The target is a gamma-glutamylcyclotransferase AIG2-like domain-containing protein from Bacilli.

Target sequence: MNRNFFVYGTLMTGCSNHHVIPKNAIENIQNAAIDNVELYSHISGEYPCMIEGNSTVFGEVITIKERHFQKALQAMDLLEDYDENAPTRDNLYIREIKEVVLETGERIQAYVYMYNPIHKGLGKRIPDGNWKTWLDKKWEM

Starting antibody Fv: VH: QVQLQESGPGLVKPSETLSLTCTVSGFPVTESDLHWVRQAPGKGLEWLGVIENGGGTYYNTPFTSRLTISVDTSKNQFSLKLSSVTAADTAVYYCARNQGAYLQHWGQGTLVTVSS VL: EIVLTQSPDFQSVTPKEKVTITCRASQSVFAILHWYQQKPDQSPKLLIKHGNTLESGIPSRFSGSGSGTDFTLTINSLEAEDAATYYCQQSYTKPWTFGQGTKLEIK

Folding the sequences together gives this model.
Amino acid sequence: MNRNFFVYGTLMTGCSNHHVIPKNAIENIQNAAIDNVELYSHISGEYPCMIEGNSTVFGEVITIKERHFQKALQAMDLLEDYDENAPTRDNLYIREIKEVVLETGERIQAYVYMYNPIHKGLGKRIPDGNWKTWLDKKWEM
Amino acid sequence: QVQLQESGPGLVKPSETLSLTCTVSGFPVTESDLHWVRQAPGKGLEWLGVIENGGGTYYNTPFTSRLTISVDTSKNQFSLKLSSVTAADTAVYYCARNQGAYLQHWGQGTLVTVSS
Amino acid sequence: EIVLTQSPDFQSVTPKEKVTITCRASQSVFAILHWYQQKPDQSPKLLIKHGNTLESGIPSRFSGSGSGTDFTLTINSLEAEDAATYYCQQSYTKPWTFGQGTKLEIK
């Protein structure tokens, strides 16, 4: 059973929505990267949008304890405005399974929330593929 | 049918500025990350720097005081200027475009010799 | 800066043999390492992206493996046209860096 989530935006440690995941539900957090994607700031500037592409996005793999998995999944789906029973066009983000690479070099499978390109919300491209670094640059400017 | 083509003088005197232009076709320079890479005769590849979509630049550490990469959107070109050259700057200079995290499109390269 | 060390620097090889070239990174680059082939008087040509993904149009005798710090380029059943210099390159962090190159010659 896959209990890994790759997060690249507000759900990361130290980011605004990390608290959505109960602290006692977390088994492990590891630095990771996902290939063949691109990162954009949402036009609001409030959160990132990851879509299919030709680059790399950096984030974290959060592994959820088995007994907490269903609650954590529901909380993250709600945050990302994803309903697996709704038509795809109604979802802001789509939960998929993708291969990611841990900082250790290990390749694993993880759930990921991909921005639904039907919605017109892509702002500026984040060329480094790193939301935390993008936020730091905004504050230094 | 993406194409990149380097142009500029093949001979530059020591202490002067090396200036090259890369003409790009098949995509707008404003929608790409564009790189310069050089190769001294008989040596390996050396990454010089990039101008990113949106205009940001990053130069390799040995070149931060001497290198300027810029774009001319009206001509769909980007350029390299390397000041205060010496014989050590003699190389084939390539322009390149990354597709994703890798350099898929390369120009043919142009030899620049630094000599009196 | 991330240093990429290739091995060997040079190898003389017989056609139809298997060739293995290694690239070791001074720190983890995840899988953000790519391989290029450069024939004499030509521009580099992308072969392998992201450690193990073959570029479109490249013959299947080329393959890549590894992640983290240790990467391998393999040529199964070498052909005469494969005589070239091979470079690994990381784009995990700027400055981007290349390995020093591995030159293959045909006996």

All structures and outcomes here are computed predictions, not measurements.

The first mutant changes light Tyr92 to Leu in CDR-L3 (numbering is sequential along each chain). The starting design is the reference, and it has no reliable placement on the target, so the tyrosine's contacts are unknown. The change is predicted to impair binding and is dropped. The mutant cannot be placed either, leaving no contacts to explain the result.

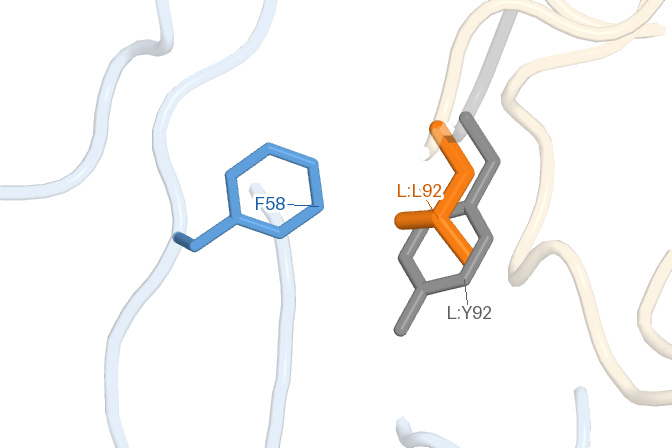
Light Tyr92 to Leu, with the old side chain in gray, the new one in orange and target Phe58 in blue. Throughout, dashed lines are the polar contacts of just the one model drawn; the text follows the consensus of the predictions, so the two can differ.

Next is light Asn52 to Leu in CDR-L2, again with no assignable partner for the old residue. This mutant scores below the reference, so Asn stays. Leucine gives up the amide's hydrogen bonding at a similar size, but the binding mode is too uncertain to say whether that is the cause.

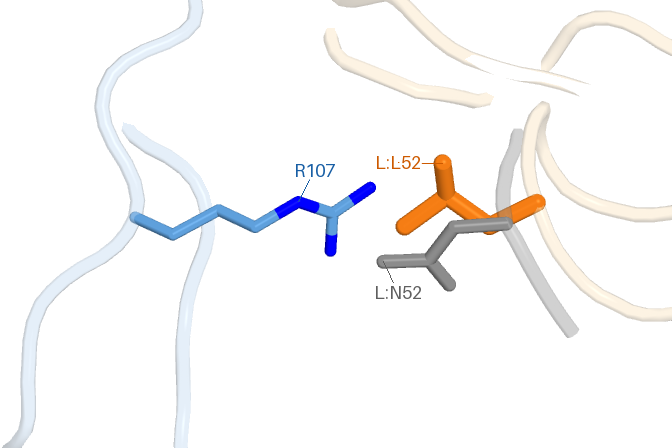
Light Asn52 to Leu, shown with target Arg107.

Heavy Gln99 to Arg adds a positive charge to CDR-H3, where the glutamine's contacts are likewise unknown. Predicted binding is about the same, and the reference stands. The antibody still has no settled position on the target.

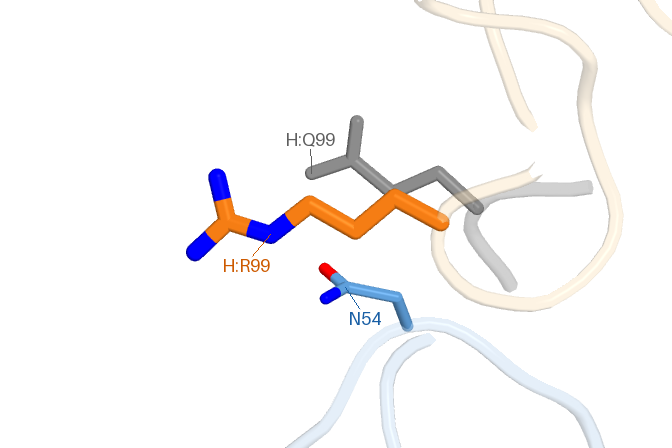
Heavy Gln99 to Arg, shown with target Asn54.

In CDR-H2, heavy Glu52 to Tyr replaces an acid of unknown contacts with a neutral aromatic residue. The modelled interaction gets much stronger, and this mutant becomes the reference. The complex now has a well-defined arrangement, with heavy Tyr52 resting against Pro127 in a target loop. Aromatic rings pair well with proline, which probably contributes. Removing a negative charge near target Asp128 may also help, though this mutant cannot separate the two effects.

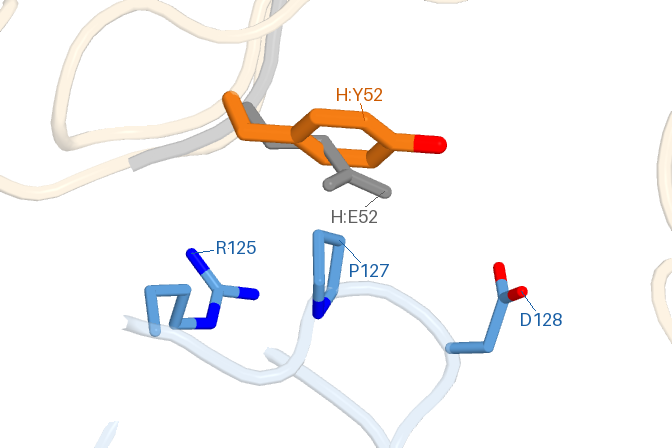
Heavy Glu52 to Tyr with target Arg125, Pro127 and Asp128, the old binder superimposed on the new pose.

Heavy Gly100 to Gln adds a side chain in CDR-H3, where the glycine makes a backbone-to-backbone hydrogen bond with target Asn54. The mutant scores far below the reference and is set aside. It no longer docks in a dependable way. A likely reason is that the two backbones must approach closely here, leaving little room for a side chain.

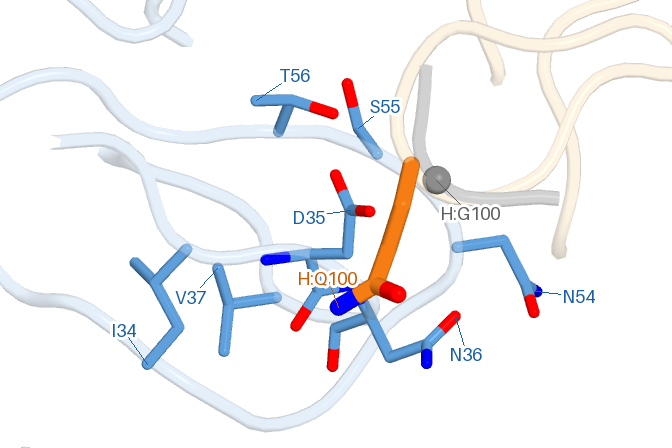
Heavy Gly100 to Gln, overlaid on the earlier design's pose, with target residues including Asp35, Asn36, Asn54 and Thr56.

Light Ala31 to Trp enlarges a CDR-L1 residue that just grazes the target from Val101 through Gly105. This is predicted to impair binding severely, so Ala is kept. The placement of the antibody becomes uncertain. The alanine's faint contacts probably mark a surface that is already close, with no pocket to take an indole ring.

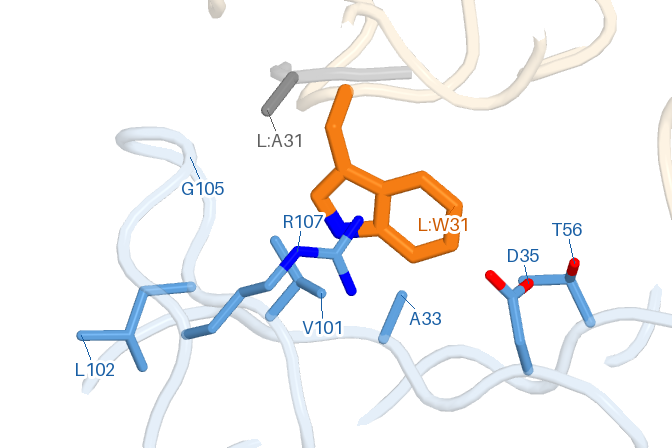
Light Ala31 to Trp, with target residues including Val101, Leu102, Gly105 and Arg107.

Heavy Gly100 to His tries a ring at the position whose backbone bonds to that of target Asn54. The modelled interaction gets much weaker, and Gly remains. As with Gln, no trustworthy pose emerges. Two quite different side chains giving the same result suggests a need for glycine's small size, or for backbone angles that other residues adopt poorly.

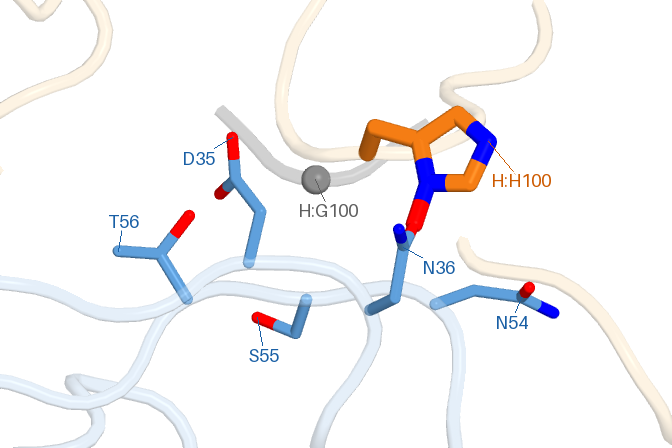
Heavy Gly100 to His, with target Asp35, Asn36, Asn54, Ser55 and Thr56.

Heavy Asn53 to Leu alters a CDR-H2 residue that hydrogen bonds to target Glu38 and Arg125. The result scores far below the reference and is not carried forward. Leucine still lies against target Arg125, but the side-chain hydrogen bonds are gone. An amide can donate to a carboxylate while accepting from an arginine, so asparagine appears to suit this charged patch in a way that a hydrocarbon of similar size cannot.

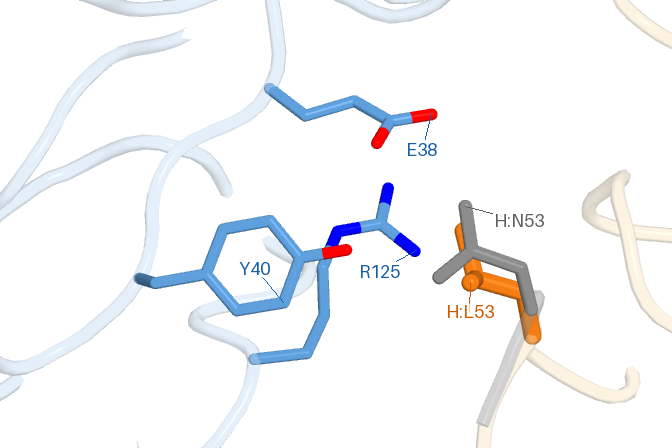
Heavy Asn53 to Leu, with target Glu38, Tyr40 and Arg125.

Light Tyr92 to Val returns to CDR-L3, where the tyrosine in the current reference only brushes target Phe58. The change is predicted to impair binding, and Tyr stays. Valine actually makes fuller contact with target Phe58, but other contacts disappear: the hydrogen bond from light Asn52 to the backbone of target Gly105, the one between light Thr53 and target Arg107, and the packing of light Ser67 against target Thr104. Since both Leu and Val fare worse than Tyr, the large ring may help hold the light chain in a useful orientation. A closer local contact can come at a cost elsewhere.

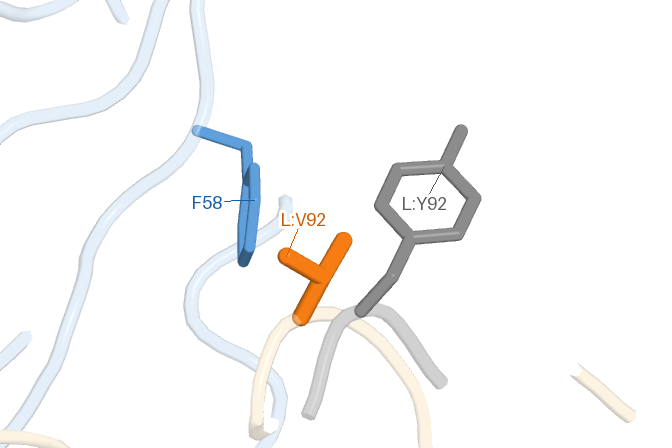
Light Tyr92 to Val, shown with target Phe58.

Heavy Tyr102 to Trp widens an aromatic side chain in CDR-H3 that makes only glancing contact with target Asp35. This mutant scores above the reference and replaces it, carrying heavy Tyr52 along. The tryptophan sits against target Asp35, and its broader ring probably covers surface that tyrosine only just reaches.

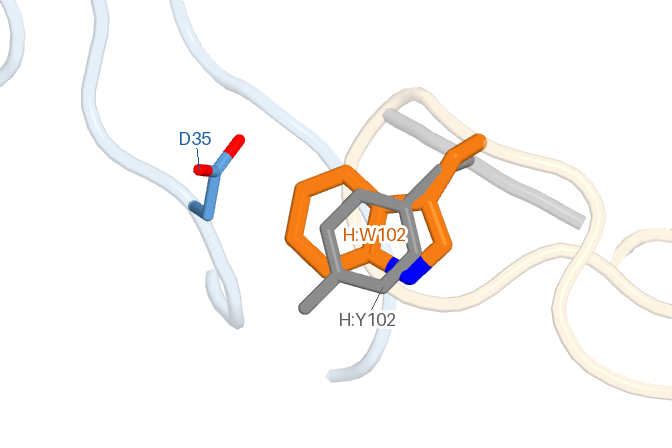
Heavy Tyr102 to Trp, shown with target Asp35.

Light Lys94 to Met keeps a long, flexible side chain in CDR-L3 but removes the charge that forms a salt bridge with target Asp128. The modelled interaction becomes far weaker, so Lys is retained. Methionine finds no lasting partner on the target, and a hydrogen bond gained between heavy Asn98 and target Asn54 does not make up for it. The positive charge seems to be what matters here.

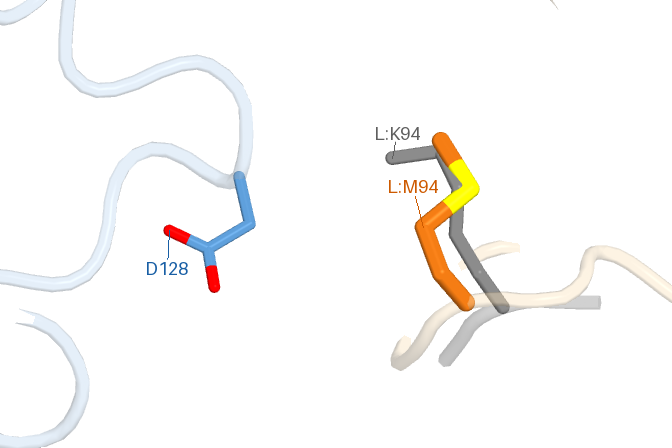
Light Lys94 to Met, shown with target Asp128.

Heavy Trp102 to Arg puts a positive charge where the indole lies against target Asp35. The change is predicted to impair binding greatly, and the reference keeps Trp. Arginine does form a salt bridge with target Asp35, but light His50 loses its packing against target Val101. With Trp ahead of both Tyr and Arg, this position appears to reward broad aromatic surface more than charge pairing. A salt bridge has to repay the cost of stripping water from both partners, and this one may also disturb its neighbors.

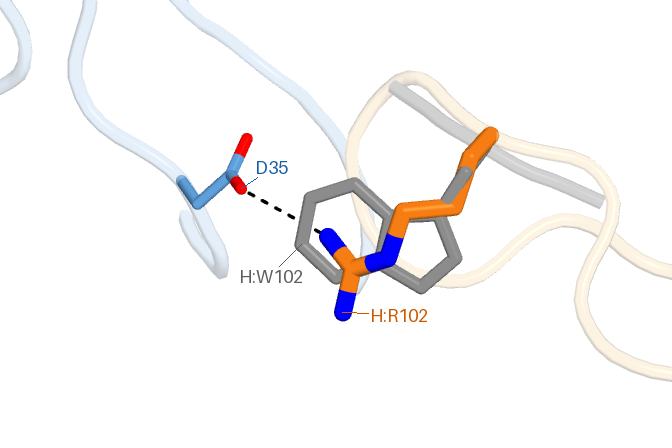
Heavy Trp102 to Arg, shown with target Asp35.

Heavy Asn98 to Gln adds one methylene to a CDR-H3 side chain that hydrogen bonds to the backbone of target Asn54. This is predicted to improve binding, and the mutant becomes the reference. Glutamine itself only skims target Asn54 and Ser55, but the backbone of heavy Gly100 gains a hydrogen bond to target Thr56. The benefit is plausibly indirect, with the longer side chain letting the loop settle better against the target.

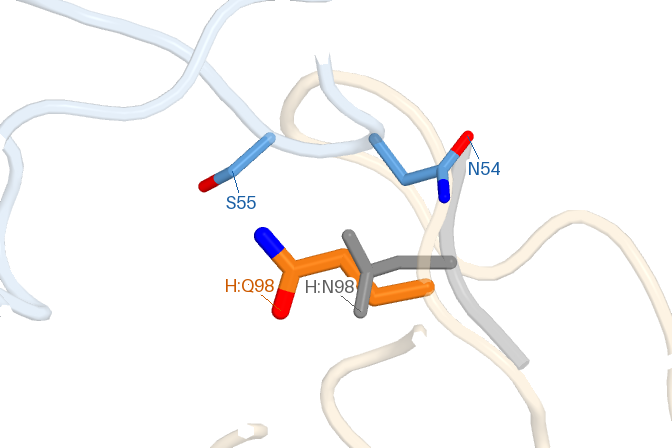
Heavy Asn98 to Gln, with target Asn54 and Ser55.

In CDR-H1, heavy Glu31 to Ser shortens and neutralizes a residue whose backbone hydrogen bonds to target Asn54. The mutant scores about level with the reference, which keeps Glu. Serine makes the same bond, as one would expect of a main-chain contact, so the side chain probably contributes little.

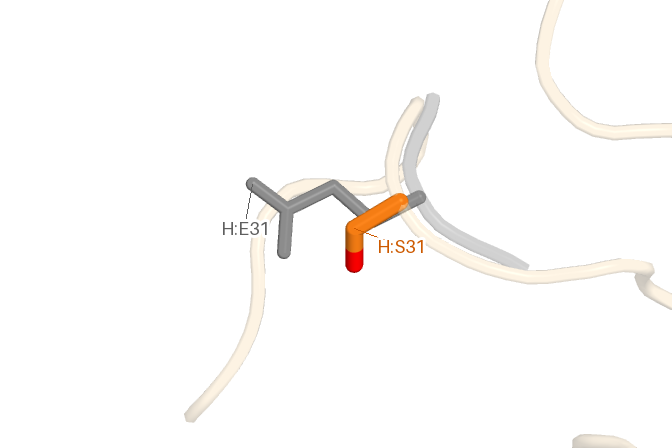
Heavy Glu31 to Ser, with no target residue near enough to be drawn.

Heavy Arg97 to Lys swaps one basic residue for another at the base of CDR-H3, where the arginine has marginal contact with target Asn54. The modelled interaction is essentially unchanged, and Arg stays. Lysine makes no consistent contact with the target, while heavy Gln99 comes to rest against target Asn54. These small shifts may offset each other, or neither may matter much.

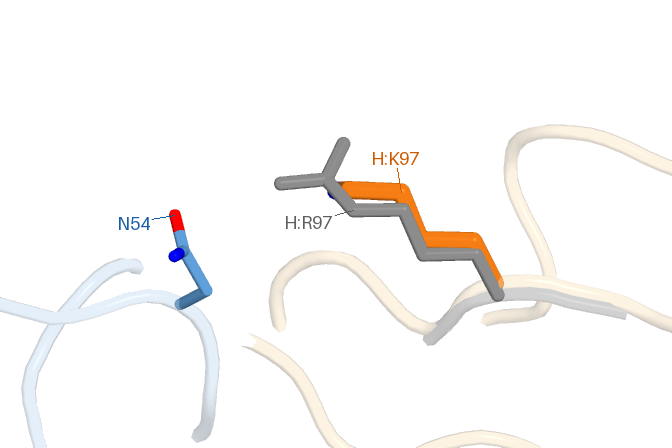
Heavy Arg97 to Lys, shown with target Asn54.

The best design of the series combines heavy Glu52 to Tyr, heavy Tyr102 to Trp and heavy Asn98 to Gln with the starting light chain. It scores far above the starting design, and its interface is predicted with confidence.

Final sequence: VH: QVQLQESGPGLVKPSETLSLTCTVSGFPVTESDLHWVRQAPGKGLEWLGVIYNGGGTYYNTPFTSRLTISVDTSKNQFSLKLSSVTAADTAVYYCARQQGAWLQHWGQGTLVTVSS VL: EIVLTQSPDFQSVTPKEKVTITCRASQSVFAILHWYQQKPDQSPKLLIKHGNTLESGIPSRFSGSGSGTDFTLTINSLEAEDAATYYCQQSYTKPWTFGQGTKLEIK

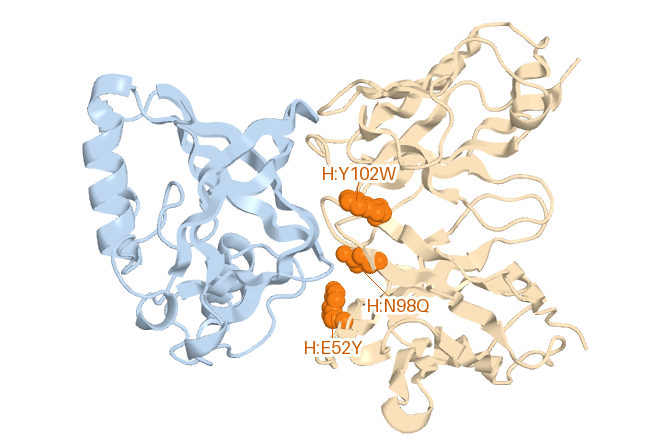
The whole final complex, with the target in pale blue, the binder in pale orange and the side chains that differ from the start as orange spheres.

Around the target loop holding Arg125, Pro127 and Asp128, the predictions favor an aromatic ring surrounded by matched polar groups. That means Tyr at heavy 52 against target Pro127, the amide of heavy Asn53 bonding to target Glu38 and Arg125, and a positive charge at light 94 for target Asp128. Heavy Asp33 adds a salt bridge to target Arg125, though no mutant tests it.

In CDR-H3, they favor close backbone contact with target Asn54 and Thr56 through heavy Gly100 and Ala101, supported by Gln at heavy 98, along with a broad aromatic at heavy 102 against target Asp35. The substitutions tried at heavy 31 and 97 make little difference, nor does the one at heavy 99 in the starting design.

The light chain covers the neighboring surface. Light Phe30 lies against target Asn31 and Glu103, light Ile32 against target Phe58, and light His50 against target Asp35 and Val101, all untested by mutation. Light Asn52, Thr53 and Ser67 meet target Gly105, Arg107 and Thr104 respectively, contacts that Tyr at light 92 seems to support.

The predictions argue against bulk at heavy 100 or light 31, nonpolar replacements at heavy 53, light 52 or light 94, and smaller aliphatic residues at light 92. They also disfavor trading the aromatic ring at heavy 102 for arginine, even though it pairs with the target's acid.